Interviewer: An arginine on the target, the arginyl-tRNA synthetase from Flavobacteriia, reaches out from a loop and meets both helices of this 65-residue minibinder.

The target sequence is: MIINTTYTDKEAARLIDTHLGESFSLMQRIKLKGIGSKRMIINDVSPKLKQYLNTVDDLSYGSIELRPKGILIHIHKKLTSFSWIVPYHKLHIYTSAYFSIHAEGNFIQFKKNKLYKENKAFIEKMKTQKNSVLNITDYYEG

The starting binder is: DDEIINYYYNMMDFYKILVFELLSKLADDPDDGELKAKIAAAEALKDYYRRLYLEAEERKRRANQ

This is the structural model for those sequences.
């Protein structure tokens, strides 16, 4: 589910909270050393997500926010902002030539450049959150 | 060159996350005037960094033409 989050209204907040849980408390954010990634360059996305990217001539960027039950993937397209709601039980992470997130037949690929490398600690934190929420089997797959 | 643009973008996202947290808390106490003021301040900061981000990206785009 992708929602328009250009304006941070109550209905968007309730929808996110319903699917992913309420945002972490200030104490939890301090313990986690932050819950948001720095931006990364989007290489490509599945066809249904192309509408949320800038034109071919402009780079597109995204970032990831942690929630208790999943992640938000934030995408800014010029004057508008979108957020992809991805529960942990639908979240699949692949790391090869690209850092890729798959959910429900859609995907987003991030370039493995300097911006990605700045997020390695965040990505490990996200994997840890996913594994702790799901179960031991997901933990062993790494 | 991109460090300042990245900073503006990341600060915009930080305050966006904060606004959503505060809106969630407001749902528990809808008449909390102090919380409403915090939300307005966080929204203003989010929008401030969004403007800085968009302006910096436009300057970079023009410089690359």

How do they fit together?

Designer: That arginine is R39. The binder's first helix runs past it, across strands bearing the target's S63, H74 and H76, to a target helix bearing I16 and D17. The second helix adds contacts alongside. All the structures and effects here are computed predictions about the interface, not measurements.

Interviewer: What does S24→K do, in the binder's first helix?

Designer: It causes a large predicted loss. Serine hydrogen-bonds to the target's D17, while the lysine variant has no reliable placement. Lysine could pair with aspartate in principle, so its length may be the trouble.

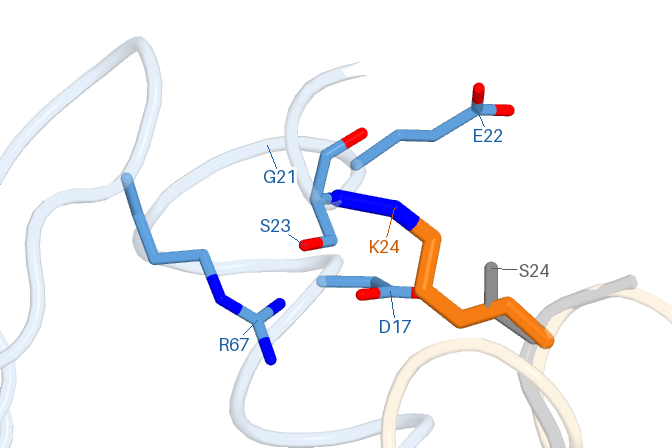
S24→K near target D17, E22 and R67, with the old side chain gray, the new one orange and target residues blue. These views use one predicted model apiece and draw its polar contacts as dashes; the text counts only contacts that most of the models share.

Interviewer: And F20→L, a turn earlier?

Designer: Predicted binding is stronger, and this becomes the baseline, the design that further swaps build on. Phenylalanine lies against the target's T5, T8, A12, A13 and I16; leucine keeps only T8 and I16. Elsewhere, the binder's V19 and K46 leave T8, but its K16, K46 and Y53 gain contacts with target H74, T6 and R39, respectively. The smaller side chain may let the helices settle better.

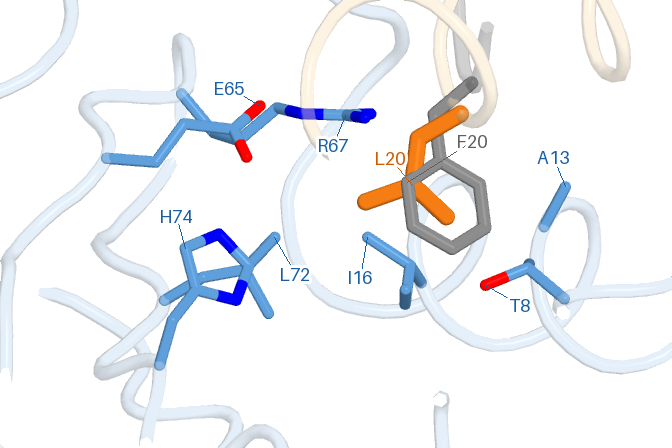
F20→L among target T8, A13, I16 and H74.

Interviewer: What about L54→I, in the second helix?

Designer: That gives a predicted loss. Both isomers rest against the target's K78 and L79, so the contacts don't explain it.

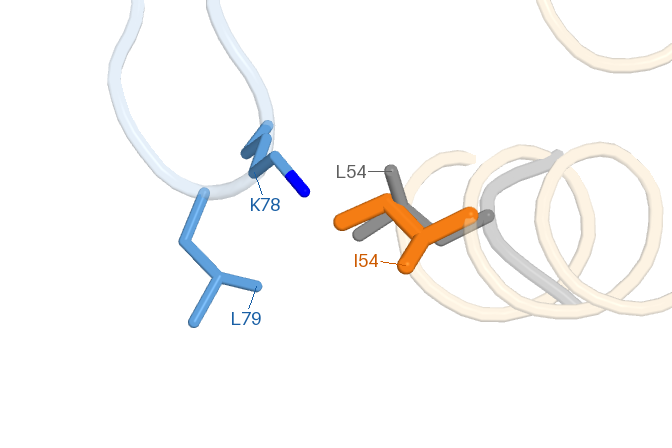
L54→I beside target K78 and L79.

Interviewer: Y9→D, in the first helix?

Designer: Predicted binding is far weaker. Tyrosine nestles against the target's R39, Y61 and H76 and hydrogen-bonds to the Y61 backbone. With aspartate, no convincing complex emerges, probably because a short, charged group cannot replace that broad ring.

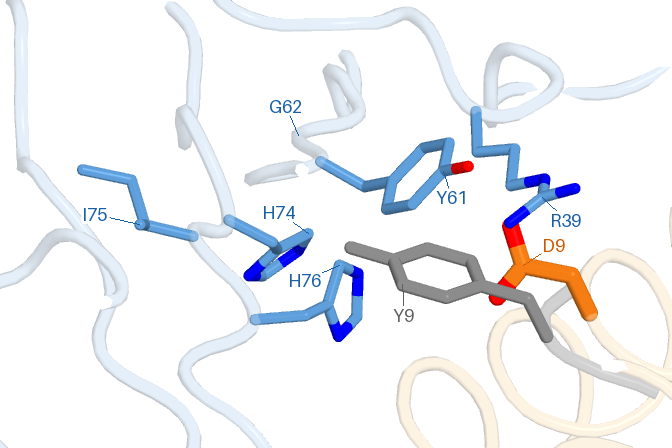
Y9→D with target R39, Y61 and H76.

Interviewer: D1→F, at the binder's tip?

Designer: It comes out as a predicted loss. Neither residue touches the target consistently. The binder's Y53 loses its hydrogen bond to target R39, though the link to this swap is unclear.

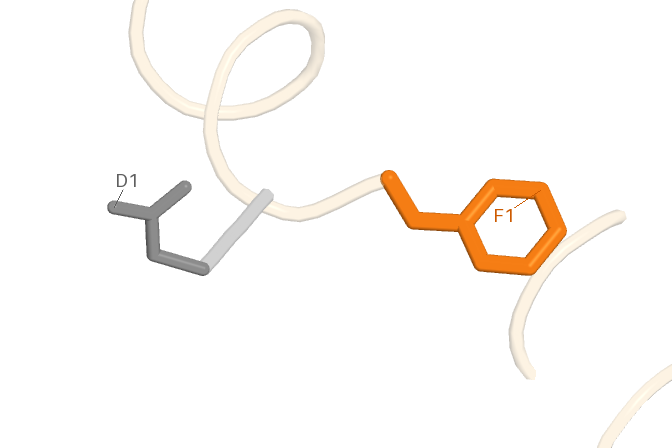
D1→F with the old binder laid onto the new pose and no target residue close enough to draw.

Interviewer: How does S24→A fare?

Designer: The predicted loss is large, and the binder's position becomes uncertain. Alanine stays small but lacks the hydroxyl that bonds to target D17, suggesting that the bond itself matters.

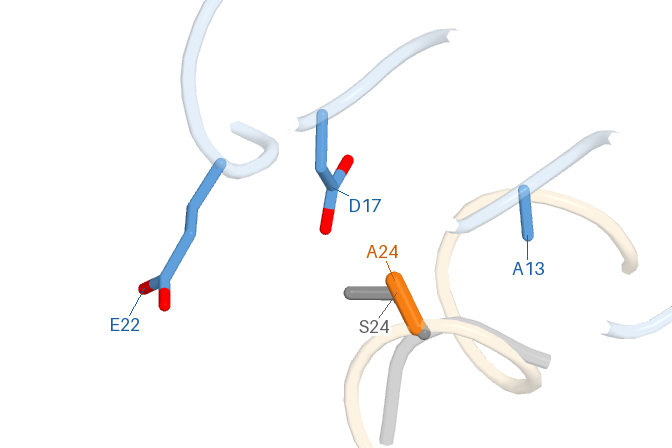
S24→A near target A13, D17 and E22.

Interviewer: N6→V, early in the first helix?

Designer: Predicted binding weakens sharply. Asparagine hydrogen-bonds to the target's R39. Valine's nonpolar side chain cannot, which may be why this variant finds no dependable fit.

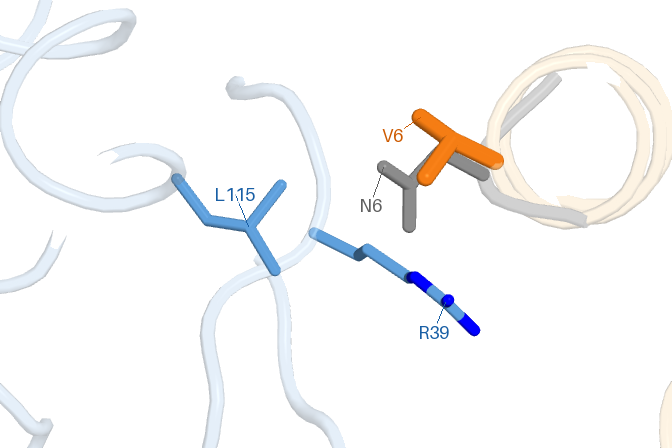
N6→V beside target R39 and L115.

Interviewer: I17→Y, midway along that helix?

Designer: This is a large predicted loss. Isoleucine sits against the target's E65, whereas tyrosine leaves the docking unresolved. The ring may be too bulky for the space.

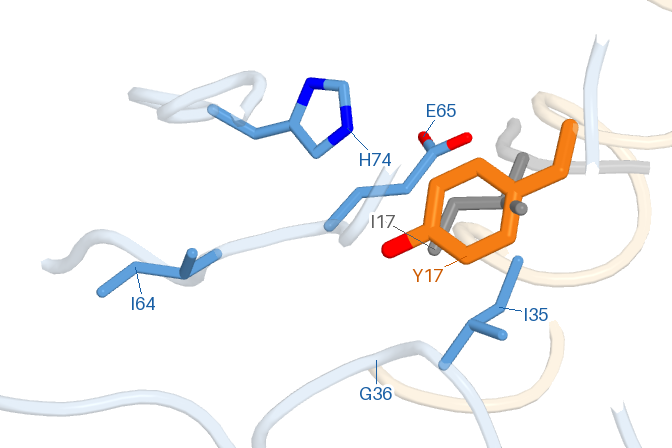
I17→Y among target I35, E65 and H74.

Interviewer: And D13→N, one turn back?

Designer: Predicted binding is weaker. Aspartate hydrogen-bonds to the target's S63 and H76 and touches H74; asparagine retains only the S63 bond. The binder's Y9, K16 and K46 also lose hydrogen bonds, although K16 gains contacts with target T8 and S81. A carboxylate seems better suited to bridging the serine and histidine.

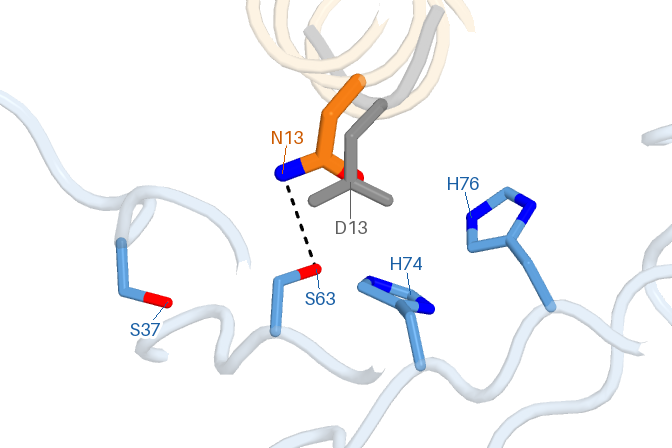
D13→N with target S63, H74 and H76.

Interviewer: What happens with I17→L?

Designer: A large predicted loss follows. Isoleucine's contact with target E65 gives way to a complex that cannot be modelled with confidence. The two side chains are the same size, so branching appears to matter.

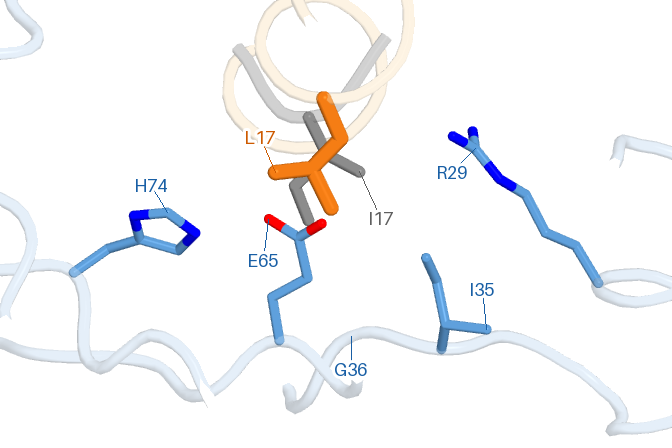
I17→L near target I35, E65 and H74.

Interviewer: K16→Y, next door?

Designer: It brings a predicted gain and joins F20→L in the baseline. Like lysine, tyrosine hydrogen-bonds to the target's T5 and S83 and lies against H74 and H76, but it adds packing with T5 and S81. The binder's D13 and I17 also gain packing against H76 and H74, respectively. The ring plausibly fills this surface better while still offering a polar tip.

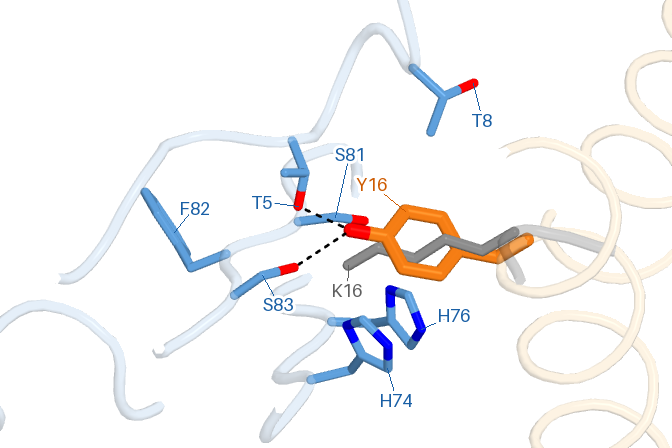
K16→Y among target T5, H74, H76, S81 and S83.

Interviewer: And S24→R on that baseline?

Designer: Predicted binding is much weaker, with no trustworthy arrangement of the pair. Arginine's positive charge apparently cannot stand in for serine's compact hydrogen bond to target D17.

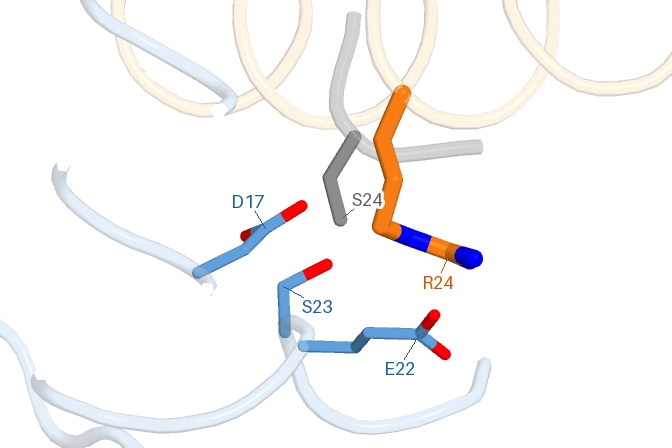
S24→R beside target D17, E22 and S23.

Interviewer: N10→L, in the first helix?

Designer: The result is a large predicted loss. Asparagine touches the target's K38 and hydrogen-bonds to the R39 backbone. The leucine variant has no clear docking position, perhaps because it leaves that backbone without a polar partner.

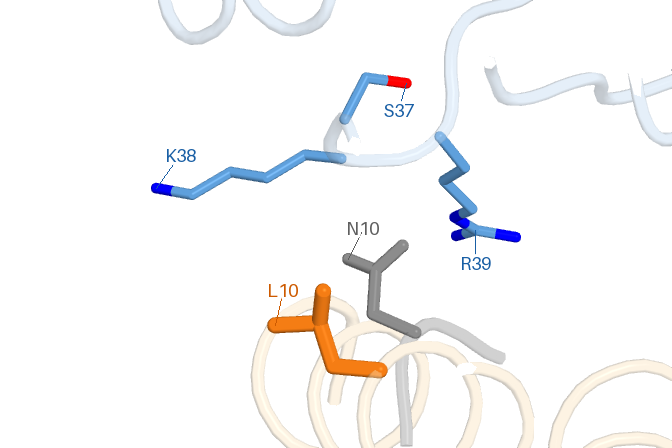
N10→L with target S37, K38 and R39.

Interviewer: E57→Q, in the second helix?

Designer: Predicted binding weakens. Glutamate only grazes the target's R39 and Y61 in this baseline, and glutamine makes no lasting contact. Losing a negative charge near R39 could matter, but the evidence is thin.

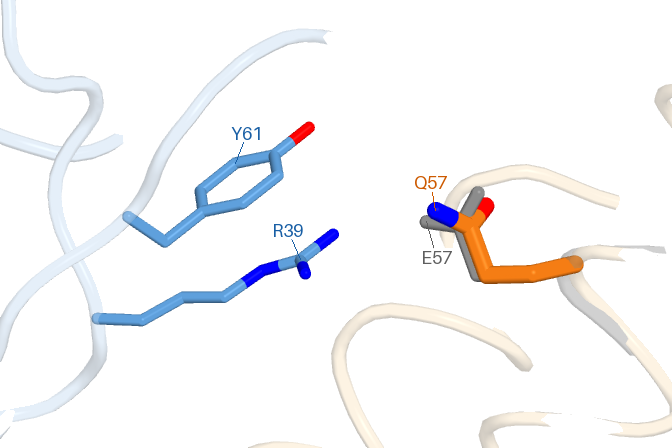
E57→Q near target R39 and Y61.

Interviewer: E21→G, in the first helix?

Designer: That yields a predicted gain, and the baseline takes it up. Glutamate touches the target's S23 and forms a salt bridge with R29; glycine merely brushes S23 and R67. The binder's I17 gains packing with target I35, while its Y9 loses the bond to the target's Y61 backbone. Removing the side chain may allow a closer fit that outweighs the salt bridge.

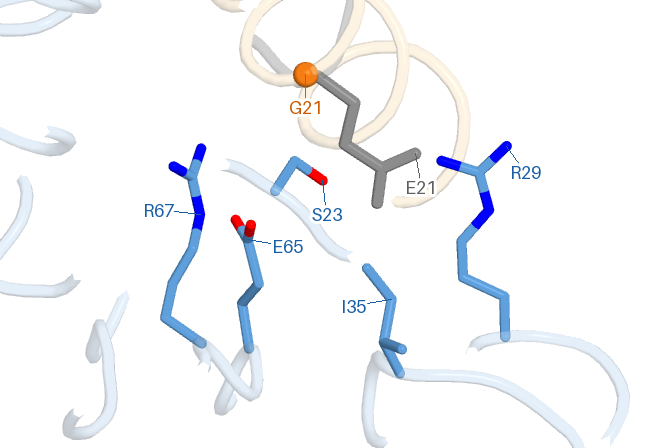
E21→G among target S23, R29, I35 and R67.

Interviewer: What about V19→I, nearby?

Designer: Predicted binding is about the same, so valine stays. Either residue rests on the target's T8. Changes elsewhere may offset each other: binder R61 gains a salt bridge to target D58, for example, while binder K25 nears the like-charged target R29.

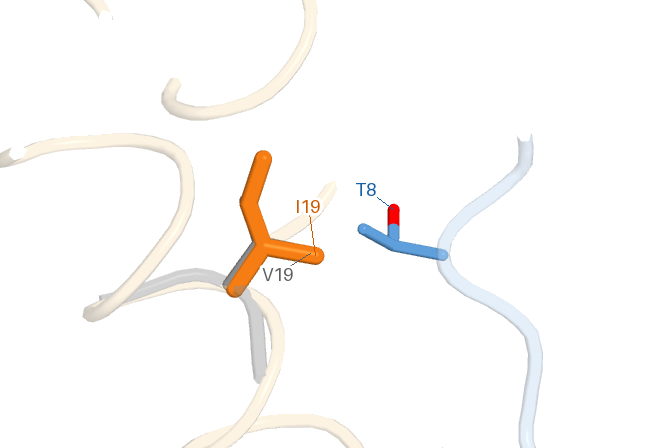
V19→I beside target T8.

Interviewer: How does I17→L do with the binder's Y16 and G21 in place?

Designer: It is again a large predicted loss. Leucine keeps the contacts with target E65 and H74 but misses I35, and the binder's Y9 loses a hydrogen bond to the target's H76 backbone. That points once more to isoleucine's shape.

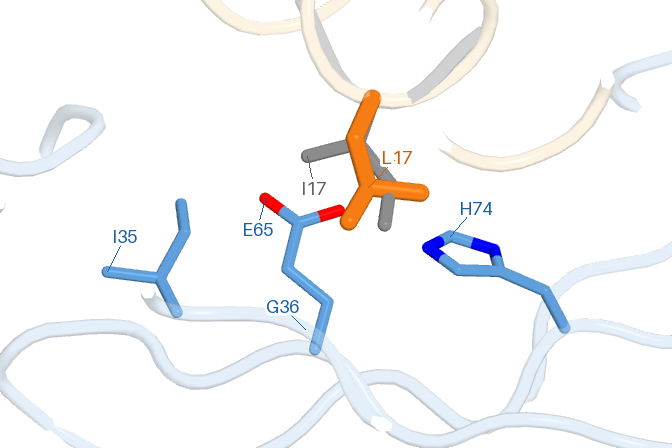
I17→L with target I35, G36, E65 and H74.

Interviewer: And E57→D?

Designer: Predicted binding is essentially unchanged, and the baseline stands. Neither acid holds a steady target contact here. Since glutamine gives a predicted loss on the earlier baseline, charge may count for more than length.

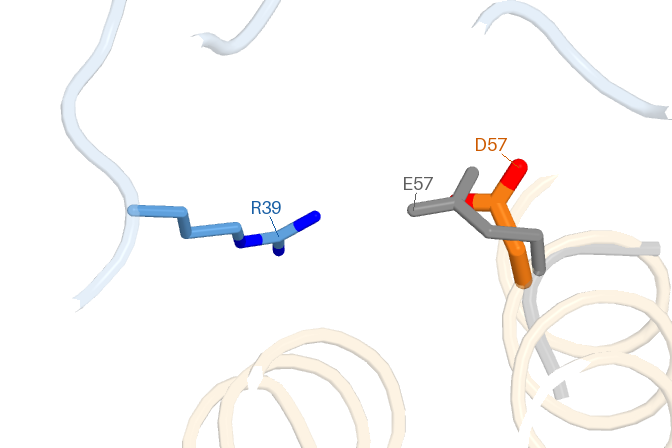
E57→D near target R39.

Interviewer: E3→R, at the start of the first helix?

Designer: There is no clear predicted gain or loss, so glutamate remains. Its salt bridge to the target's K114 disappears, and arginine finds no steady partner. A new bridge from binder R61 to target D58 may compensate.

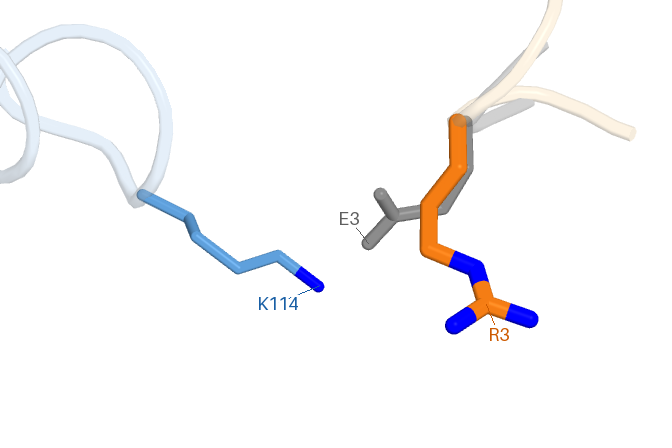
E3→R beside target K114.

Interviewer: Which design comes out best overall?

Designer: The one carrying F20→L + K16→Y + E21→G. Its interface is confidently modelled, and predicted binding is far stronger than at the start.

Its sequence is: DDEIINYYYNMMDFYYILVLGLLSKLADDPDDGELKAKIAAAEALKDYYRRLYLEAEERKRRANQ

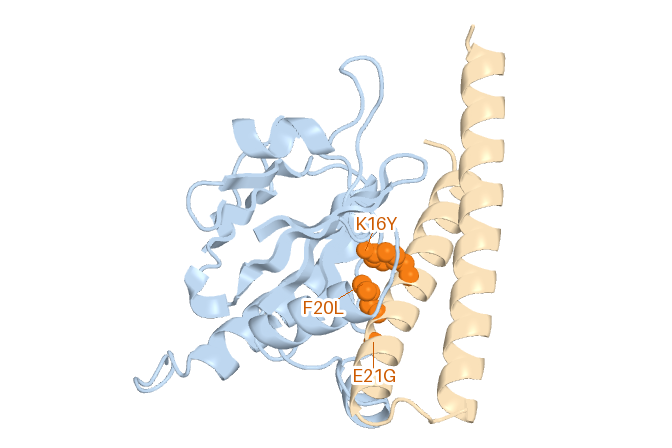
The whole final complex, with the target pale blue, the binder pale orange and side chains that differ from the start as orange spheres.

Interviewer: So what does this target want from a binder?

Designer: The predictions favor an interface carried by the first helix, with short polar side chains at precise spots. The binder's N6 and N10 bond to target R39, its D13 bridges target S63 and H76, and its S24 bonds to target D17.

Between these, they favor tyrosines at binder positions 9 and 16, both against target H76, and isoleucine at 17, against target I35, E65 and H74. Smaller residues do well just beyond: leucine over phenylalanine at 20, and glycine over glutamate at 21. On the second helix, leucine is preferred at 54, and probably an acid at 57. Positions 3 and 19 tolerate the swaps tried.

They argue against replacing the polar anchors with nonpolar residues, putting long positive side chains at 24, or trading the ring at 9 for an acid. Even conservative swaps call for caution, since D13→N, I17→L and L54→I all weaken predicted binding.